The target, a Paenibacillus TetR/AcrR family transcriptional regulator C-terminal domain-containing protein: MDLVDSLIFEINQKLLPYTNELTGKAKEPQKFIKVLFEVIFQQRNIYKALQSAKFDHVILDCLNEMMLSTAHDKSDENVYRIYFKAGALYNVLLKWIQSDFAKSIDEMTKICLEVYHTPMSQE

The starting binder, a nanobody (VHH): QVQLVESGGGLVQPGGSLRLSCAASGFFVVYSEMYWVRQAPGKGPEWLSHMEAGSGTTKYTDSVKGRFTISRDNAKNTLYLQMNSLKPDDTAVYYCVARRLTQPNVYYWGQGTQVTVSS

The two are predicted to dock like this:
């Protein structure tokens, strides 16, 4: 198969141990988010090439499937919430790649964790 | 693309056992709804067992409950069906079936593997 399938398989294998962190009953999504950025950074030149070639959407597909599979709430409304969170992580990841990884993994993890937990009453 | 390849079928005597394997590619078994379905000659499909995406919670139809066990190996991206105490009525083509959560109306089928239970 091609390079894209190998990269997506690696992402899934590295993230699989942390899928329970996303269920809402898990303590924190910190490790999942951090490992996501670590895996992307480790293969950063390839992911830059994928973005340039407009193939990066496969990352979003993987995030959607993974997060849907770990959700306790299977309602149609929660499916939209999951797509929202996956979309947000994906979009932030694309910006990070475009910036040539200007922020550290720890900074990116902190930013995404704040957004992941942000309710409307955060203020 | 999505592929499901079953193996492990064959001829077995009544009371015997077989283990079917389903190697998946193009998607991840752990993130998908997975099923075993059989079709005997001249009959409609019978949905035997289901493994839920993520949790891995299993369900069985009454005709196989206690005799068949669905399982998965996420590292190998493979689904299994352990079949014990086989009966002639279990003779059928057995299919691995997958439904991806991002495409809930689409079912992917393997080519099937023949299981024949006879003396």
């Amino acid at each position: 198969m091609d390079l894209v399938d190998s990269l997506i398989f690696e992402i899934n294998q590295k993230l699989l141990p942390y899928t329970n962190e996303l269920t809402g009953k898990a303590k924190e999504p910190q490790k999942f988010i951090k490992v996501l950025f670590e895996v992307i950074f480790q293969q950063r030149n390839i992911y830059k090439a994928l973005q340039s070639a407009k193939f990066d959407h496969v990352i979003l597909d993987c995030l959607n499937e993974m997060m849907l599979s770990t959700a306790h709430d299977k309602s149609d409304e929660n499916v939209y919430r999951i797509y929202f969170k996956a979309g947000a992580l994906y979009n932030v990841l694309l910006k990070w790649i475009q910036s040539d990884f200007a922020k550290s993994i720890d900074e990116m993890t902190k930013i995404c964790l704040e957004v992941y937990h942000t309710p409307m009453s955060q203020e | 693309q999505v592929q499901l390849v079953e193996s492990g079928g064959g001829l077995v005597q009544p009371g015997g056992s077989l283990r079917l394997s389903c190697a998946a590619s193009g998607f991840f078994v752990v993130y998908s709804e997975m099923y075993w379905v059989r079709q005997a000659p001249g009959k409609g499909p019978e949905w035997l067992s289901h493994m839920e995406a993520g949790s891995g919670t299993t369900k069985y139809t009454d005709s196989v409950k206690g005799r068949f066990t669905i399982s998965r190996d996420n590292a190998k991206n493979t689904l299994y069906l352990q079949m014990n105490s086989l009966k002639p009525d279990d003779t059928a083509v057995y299919y691995c079936v997958a439904r991806r959560l991002t495409q809930p109306n689409v079912y992917y089928w393997g080519q099937g593997t023949q299981v024949t239970v006879s003396s």

The site is mostly helical, spanning target residues D2 to T19, D61 to S69, and Y83, with acidic and polar side chains beside hydrophobic ones. The nanobody meets it through its CDR loops and is numbered sequentially, not by an antibody scheme. Every structure and effect here comes from computational prediction, not measurement. Each candidate is compared with the parent sequence, the best design so far.

Problem: What does Y31→F in the binder's CDR1 do?

Solution: It is predicted to stabilize the complex. Y31 hydrogen-bonds to target N12 and rests against L16, E65, M66 and S69. F31 lacks the hydroxyl and leaves N12 and L16, keeping the others and reaching T19. The pose shifts: binder F28 trades target F9 for I11 and C62, and the backbone of binder G26 bonds to target D5. A nonpolar ring may settle better here. F31 is carried forward.

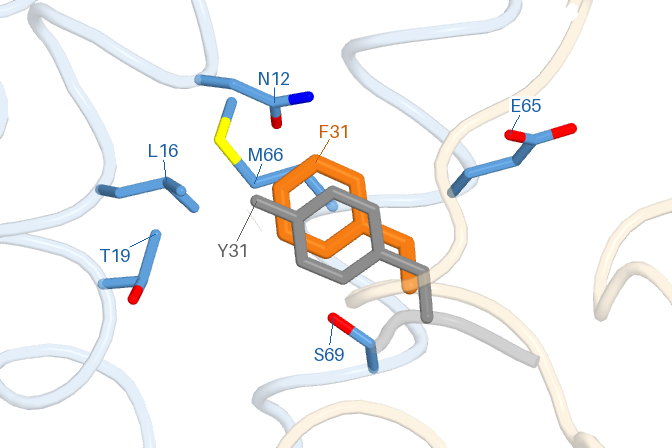
Y31→F near target N12, T19 and M66, with the old side chain gray, the new one orange and target residues blue. These views use one predicted model apiece and draw its polar contacts as dashes; the text goes by what most predictions agree on, which may be fewer bonds.

Problem: How does a candidate with F28→A in CDR1 and Q103→R in CDR3 fare?

Solution: The modelled interface improves. F28 lies against target I8, I11, N12 and C62, whereas A28 only grazes I8 and N12. Q103 has no lasting partner, but R103 forms a salt bridge with target D61. Binder T102 slips off target N64. The charge pair and the reduced bulk could each help, and this candidate cannot separate them. Both edits join the parent sequence.

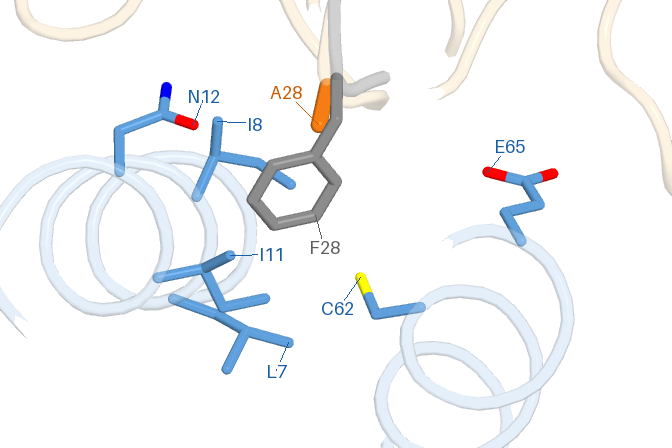
F28→A beside target I8, I11, N12 and C62.

Problem: What follows from L101→I in CDR3?

Solution: The edit is predicted to diminish binding. Both side chains touch target L68 and S69, so the contacts do not explain the loss. Isoleucine branches closer to the backbone and may fit less comfortably. L101 stays.

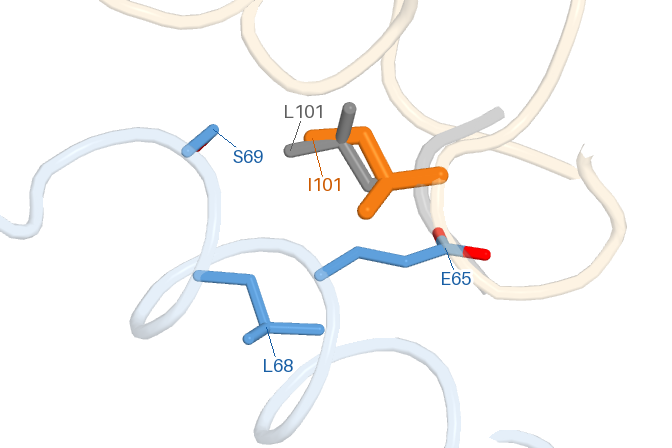
L101→I beside target E65, L68 and S69.

Problem: What happens with A28→F and V29→L together in CDR1?

Solution: The pair is predicted to destabilize the complex greatly. F28 reaches target L7, I8, I11 and C62, well beyond alanine's light touch, while neither V29 nor L29 holds a target contact. Binder T102 regains target N64, but binder G26 loses its bond to D5, F31 loses L16 and Q1 loses M1. Added bulk may displace the loop, though either edit could be responsible. Neither is kept.

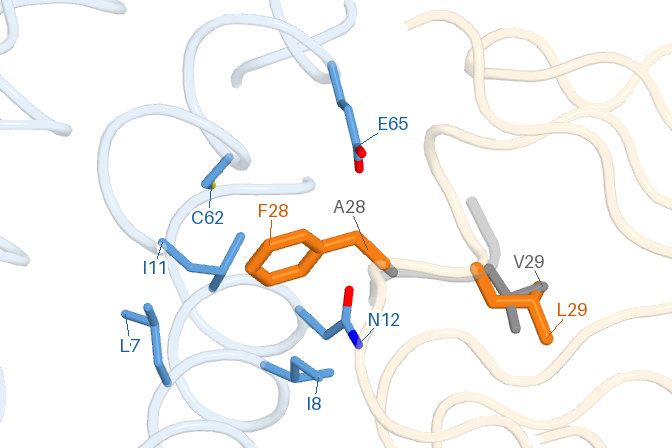
A28→F and V29→L near target L7, I8, I11 and C62.

Problem: How does the complex respond to G26→Q in CDR1?

Solution: This edit is predicted to boost binding. Glycine offers only its backbone hydrogen bond to target D5. Glutamine keeps that, adds hydrogen bonds to D2 and D5, and leans on V4, although binder Q1 leaves target M1. An amide that donates hydrogen bonds plausibly suits this acidic patch. Q26 enters the parent sequence.

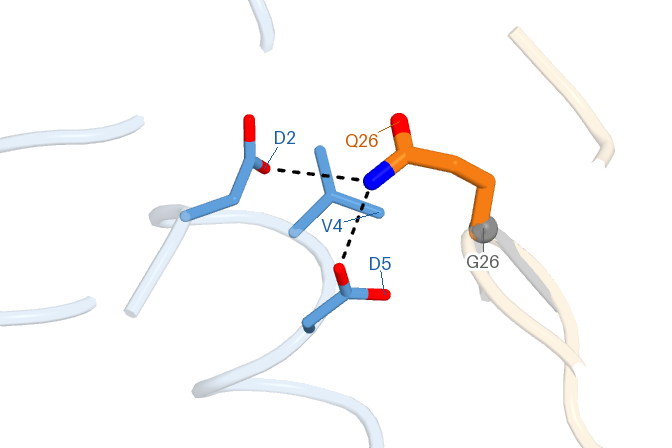
G26→Q beside target D2, V4 and D5.

Problem: What is the effect of R103→H in CDR3?

Solution: The modelled interface deteriorates. The salt bridge to target D61 disappears, H103 finds no stable partner, and binder F31 loses target T19. Histidine is shorter and mostly uncharged at neutral pH, so arginine's reach and charge probably matter. R103 is retained.

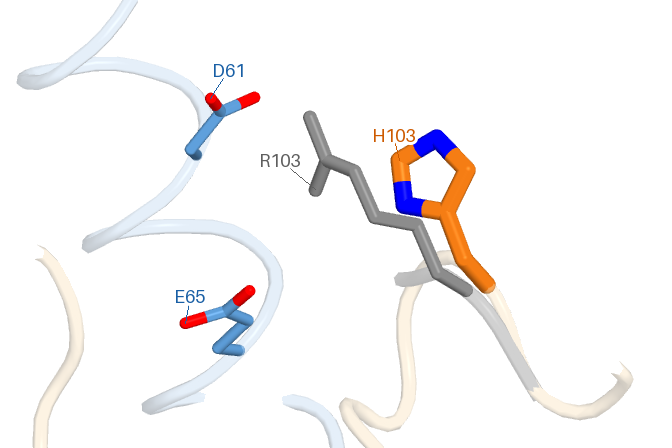
R103→H near target D61 and E65.

Problem: What does R100→N in CDR3 bring?

Solution: It is predicted to destabilize the complex severely. R100 lies against target E65 and forms a salt bridge with it. With asparagine, no reliable pose emerges, so there are no new contacts to read. A short, neutral amide presumably cannot replace the charge pair. The parent sequence is unchanged.

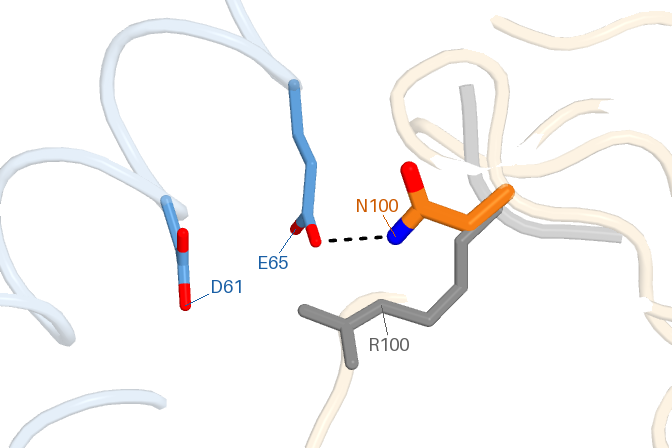
R100→N near target D61 and E65.

Problem: How do T102→H and R103→H act together in CDR3?

Solution: The modelled interface deteriorates sharply. T102 touches target N64 and hydrogen-bonds to E65. H102 still touches E65 but bonds to target Y83 instead, and H103 again loses the D61 salt bridge. Binder A28 also leaves target I8, and R100 no longer nestles against E65. The loss exceeds that of R103→H alone, suggesting that the larger residue at 102 adds harm. Both edits are dropped.

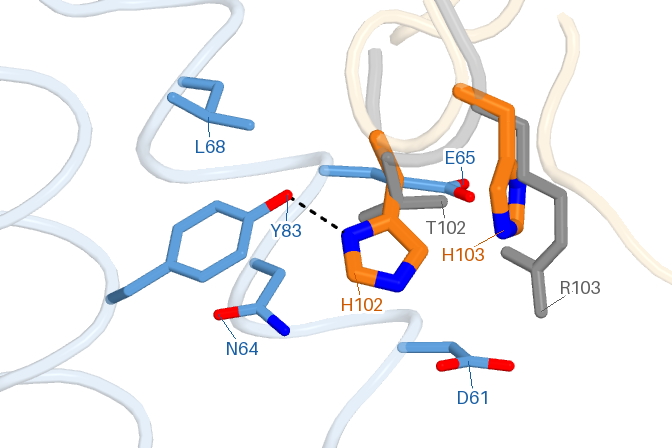
T102→H and R103→H among target D61, N64, E65 and Y83.

Problem: What comes of V30→L in CDR1 combined with R100→H in CDR3?

Solution: The combination is predicted to diminish binding greatly. In the parent sequence, V30 rests on target L16 and R100 pairs with target E65, but this candidate cannot be placed with confidence. Losing arginine may be explanation enough, given R100→N, so the effect of L30 remains unknown. Neither edit is adopted.

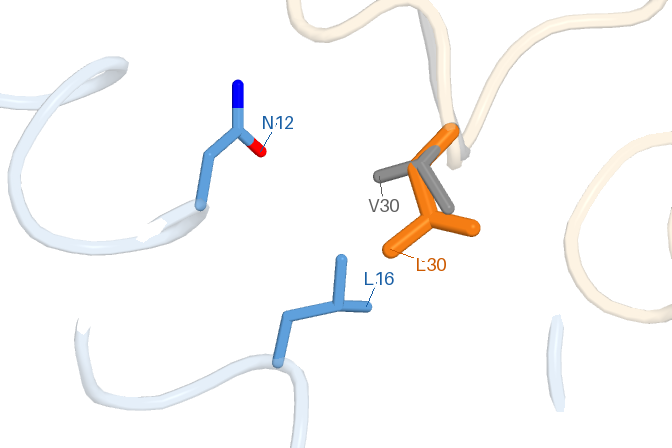
V30→L near target N12 and L16, with the variant laid onto the parent sequence's pose.

Problem: How does G54→F in CDR2 affect the complex?

Solution: A large destabilization is predicted. G54 only brushes target S69, and the phenylalanine candidate has no dependable pose. There may be too little room for a ring so near the helix. G54 remains.

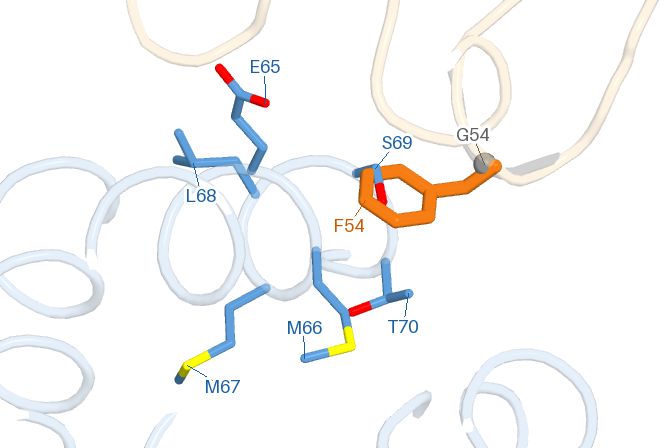
G54→F near target S69 and T70, with the variant overlaid on the parent sequence's pose.

Problem: What does F31→Y in CDR1 do in the present parent sequence?

Solution: The modelled interface deteriorates greatly. F31 by now sits among target I11, L16, T19, E65, M66 and S69. Tyrosine loses I11 and T19 without recovering its earlier hydrogen bond to N12. Binder A28 also leaves target I8, and framework residue N74 leaves target L16. The hydroxyl seems poorly accommodated in these largely nonpolar surroundings, so F31 is kept.

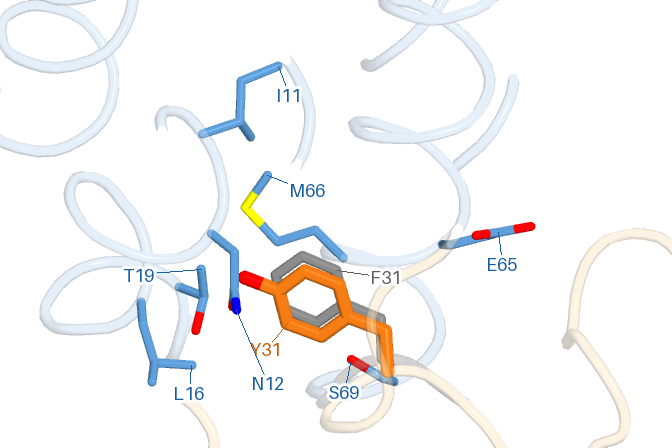
F31→Y among target I11, L16, T19 and M66.

Problem: What results from A53→N in CDR2?

Solution: The edit is predicted to diminish binding steeply. A53 makes only glancing contact with target S69, yet asparagine leaves the pose uncertain. The old contact says little about why, although a larger, polar group might crowd this edge. The parent sequence keeps A53.

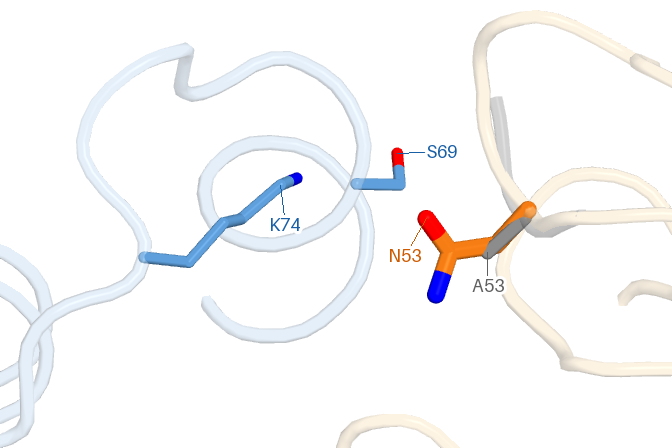
A53→N near target S69 and K74, with the variant placed on the parent sequence's pose.

Problem: How does F31→L in CDR1 compare with the parent sequence?

Solution: It is predicted to destabilize the complex strongly. Phenylalanine spans from target I11, L16 and T19 to E65, M66 and S69, while leucine yields no trustworthy pose. Taken with the tyrosine results, this suggests a need for a broad, flat ring with no polar tip, beyond hydrophobicity alone. F31 stays.

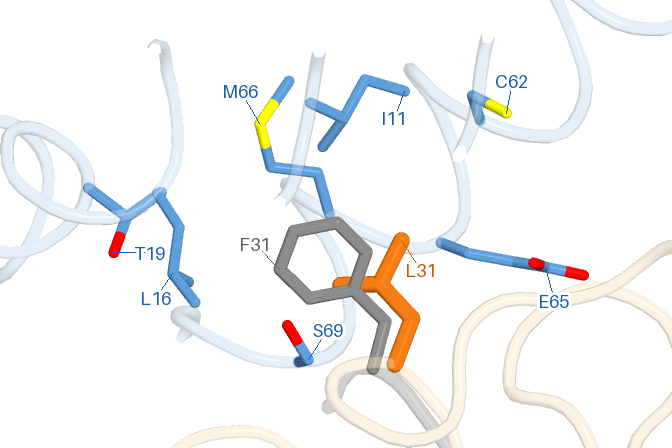
F31→L among target I11, L16, T19 and M66, with the variant superposed on the parent sequence's pose.

Problem: What is the effect of G54→A in CDR2?

Solution: Predicted binding is essentially unchanged. Where glycine skims target S69, alanine settles against S69 and T70, with no evident benefit. The position appears to have room for a methyl group, though not for a ring. The parent sequence retains G54.

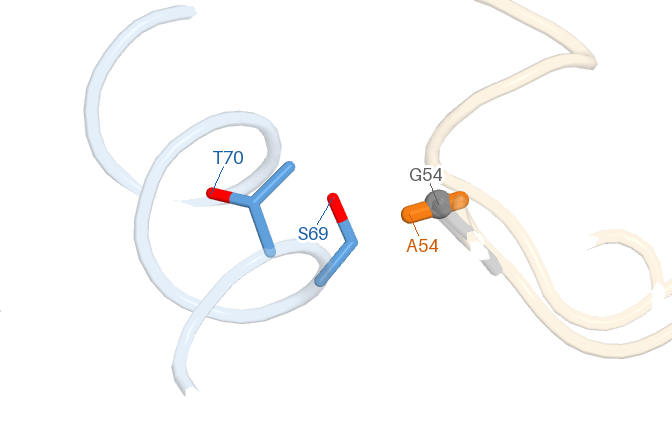
G54→A beside target S69 and T70.

Problem: What happens with R100→S in CDR3?

Solution: The modelled interface deteriorates drastically. Serine has neither the length nor the charge for arginine's salt bridge with target E65, and no convincing pose is found. Every replacement tried at 100 shares this result, which points to the charge pair as an anchor. R100 is kept.

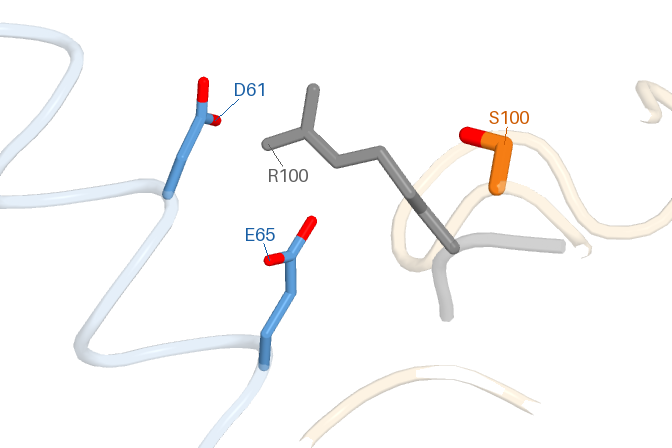
R100→S near target D61 and E65, with the variant laid onto the parent sequence's pose.

Problem: How does a candidate with T102→R in CDR3 fare?

Solution: The edit is predicted to diminish binding greatly. Threonine's contact with target N64 and hydrogen bond to E65 give way to salt bridges with D61 and E65. However, binder R103 loses its own bridge to D61, and A28 leaves target I8. The new arginine may compete with its neighbour and, like histidine, be too bulky here. T102 remains.

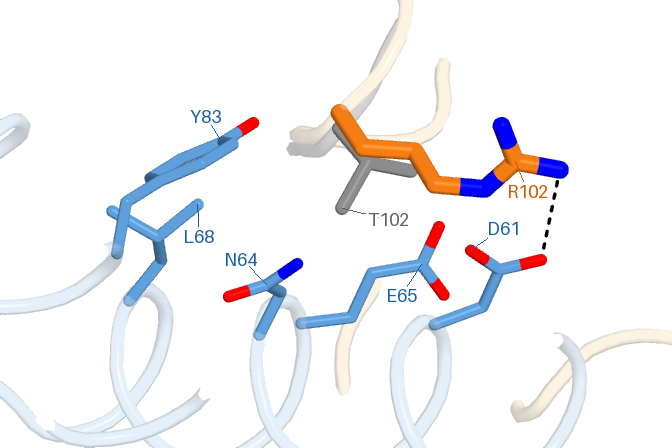
T102→R among target D61, N64 and E65.

The best design overall carries G26→Q, F28→A, Y31→F and Q103→R: QVQLVESGGGLVQPGGSLRLSCAASQFAVVFSEMYWVRQAPGKGPEWLSHMEAGSGTTKYTDSVKGRFTISRDNAKNTLYLQMNSLKPDDTAVYYCVARRLTRPNVYYWGQGTQVTVSS

Its modelled interface is confident and greatly improved over the start. Alongside the loops, the binder's framework takes part: N77 and the backbone of N74 hydrogen-bond to target N12, and N74 touches L16.

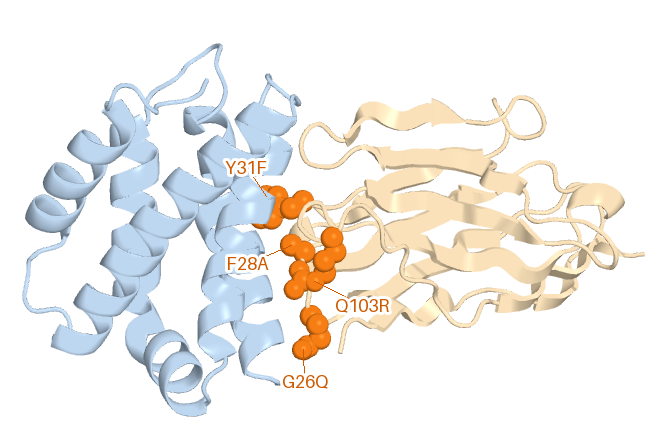
The whole final complex, with the target pale blue, the binder pale orange and side chains that differ from the start shown as orange spheres.

Against this target, the predictions favor a nonpolar aromatic ring at binder position 31, lying among target I11, L16, T19 and M66. They favor arginine at 100 for target E65 and at 103 for D61, with a small hydrogen-bonding threonine between them at 102 and leucine at 101 against L68 and S69. Glutamine at 26 suits target D2 and D5. Alanine at 28 and valine at 30 rest on target I8 and L16, though neither is tested alone.

The predictions disfavor tyrosine or leucine at 31, isoleucine at 101, removing either arginine, and a bulky residue at 102. Near target S69, they favor keeping binder positions 53 and 54 small. Extra contacts or salt bridges are not enough in these models when they come at the cost of those already in place.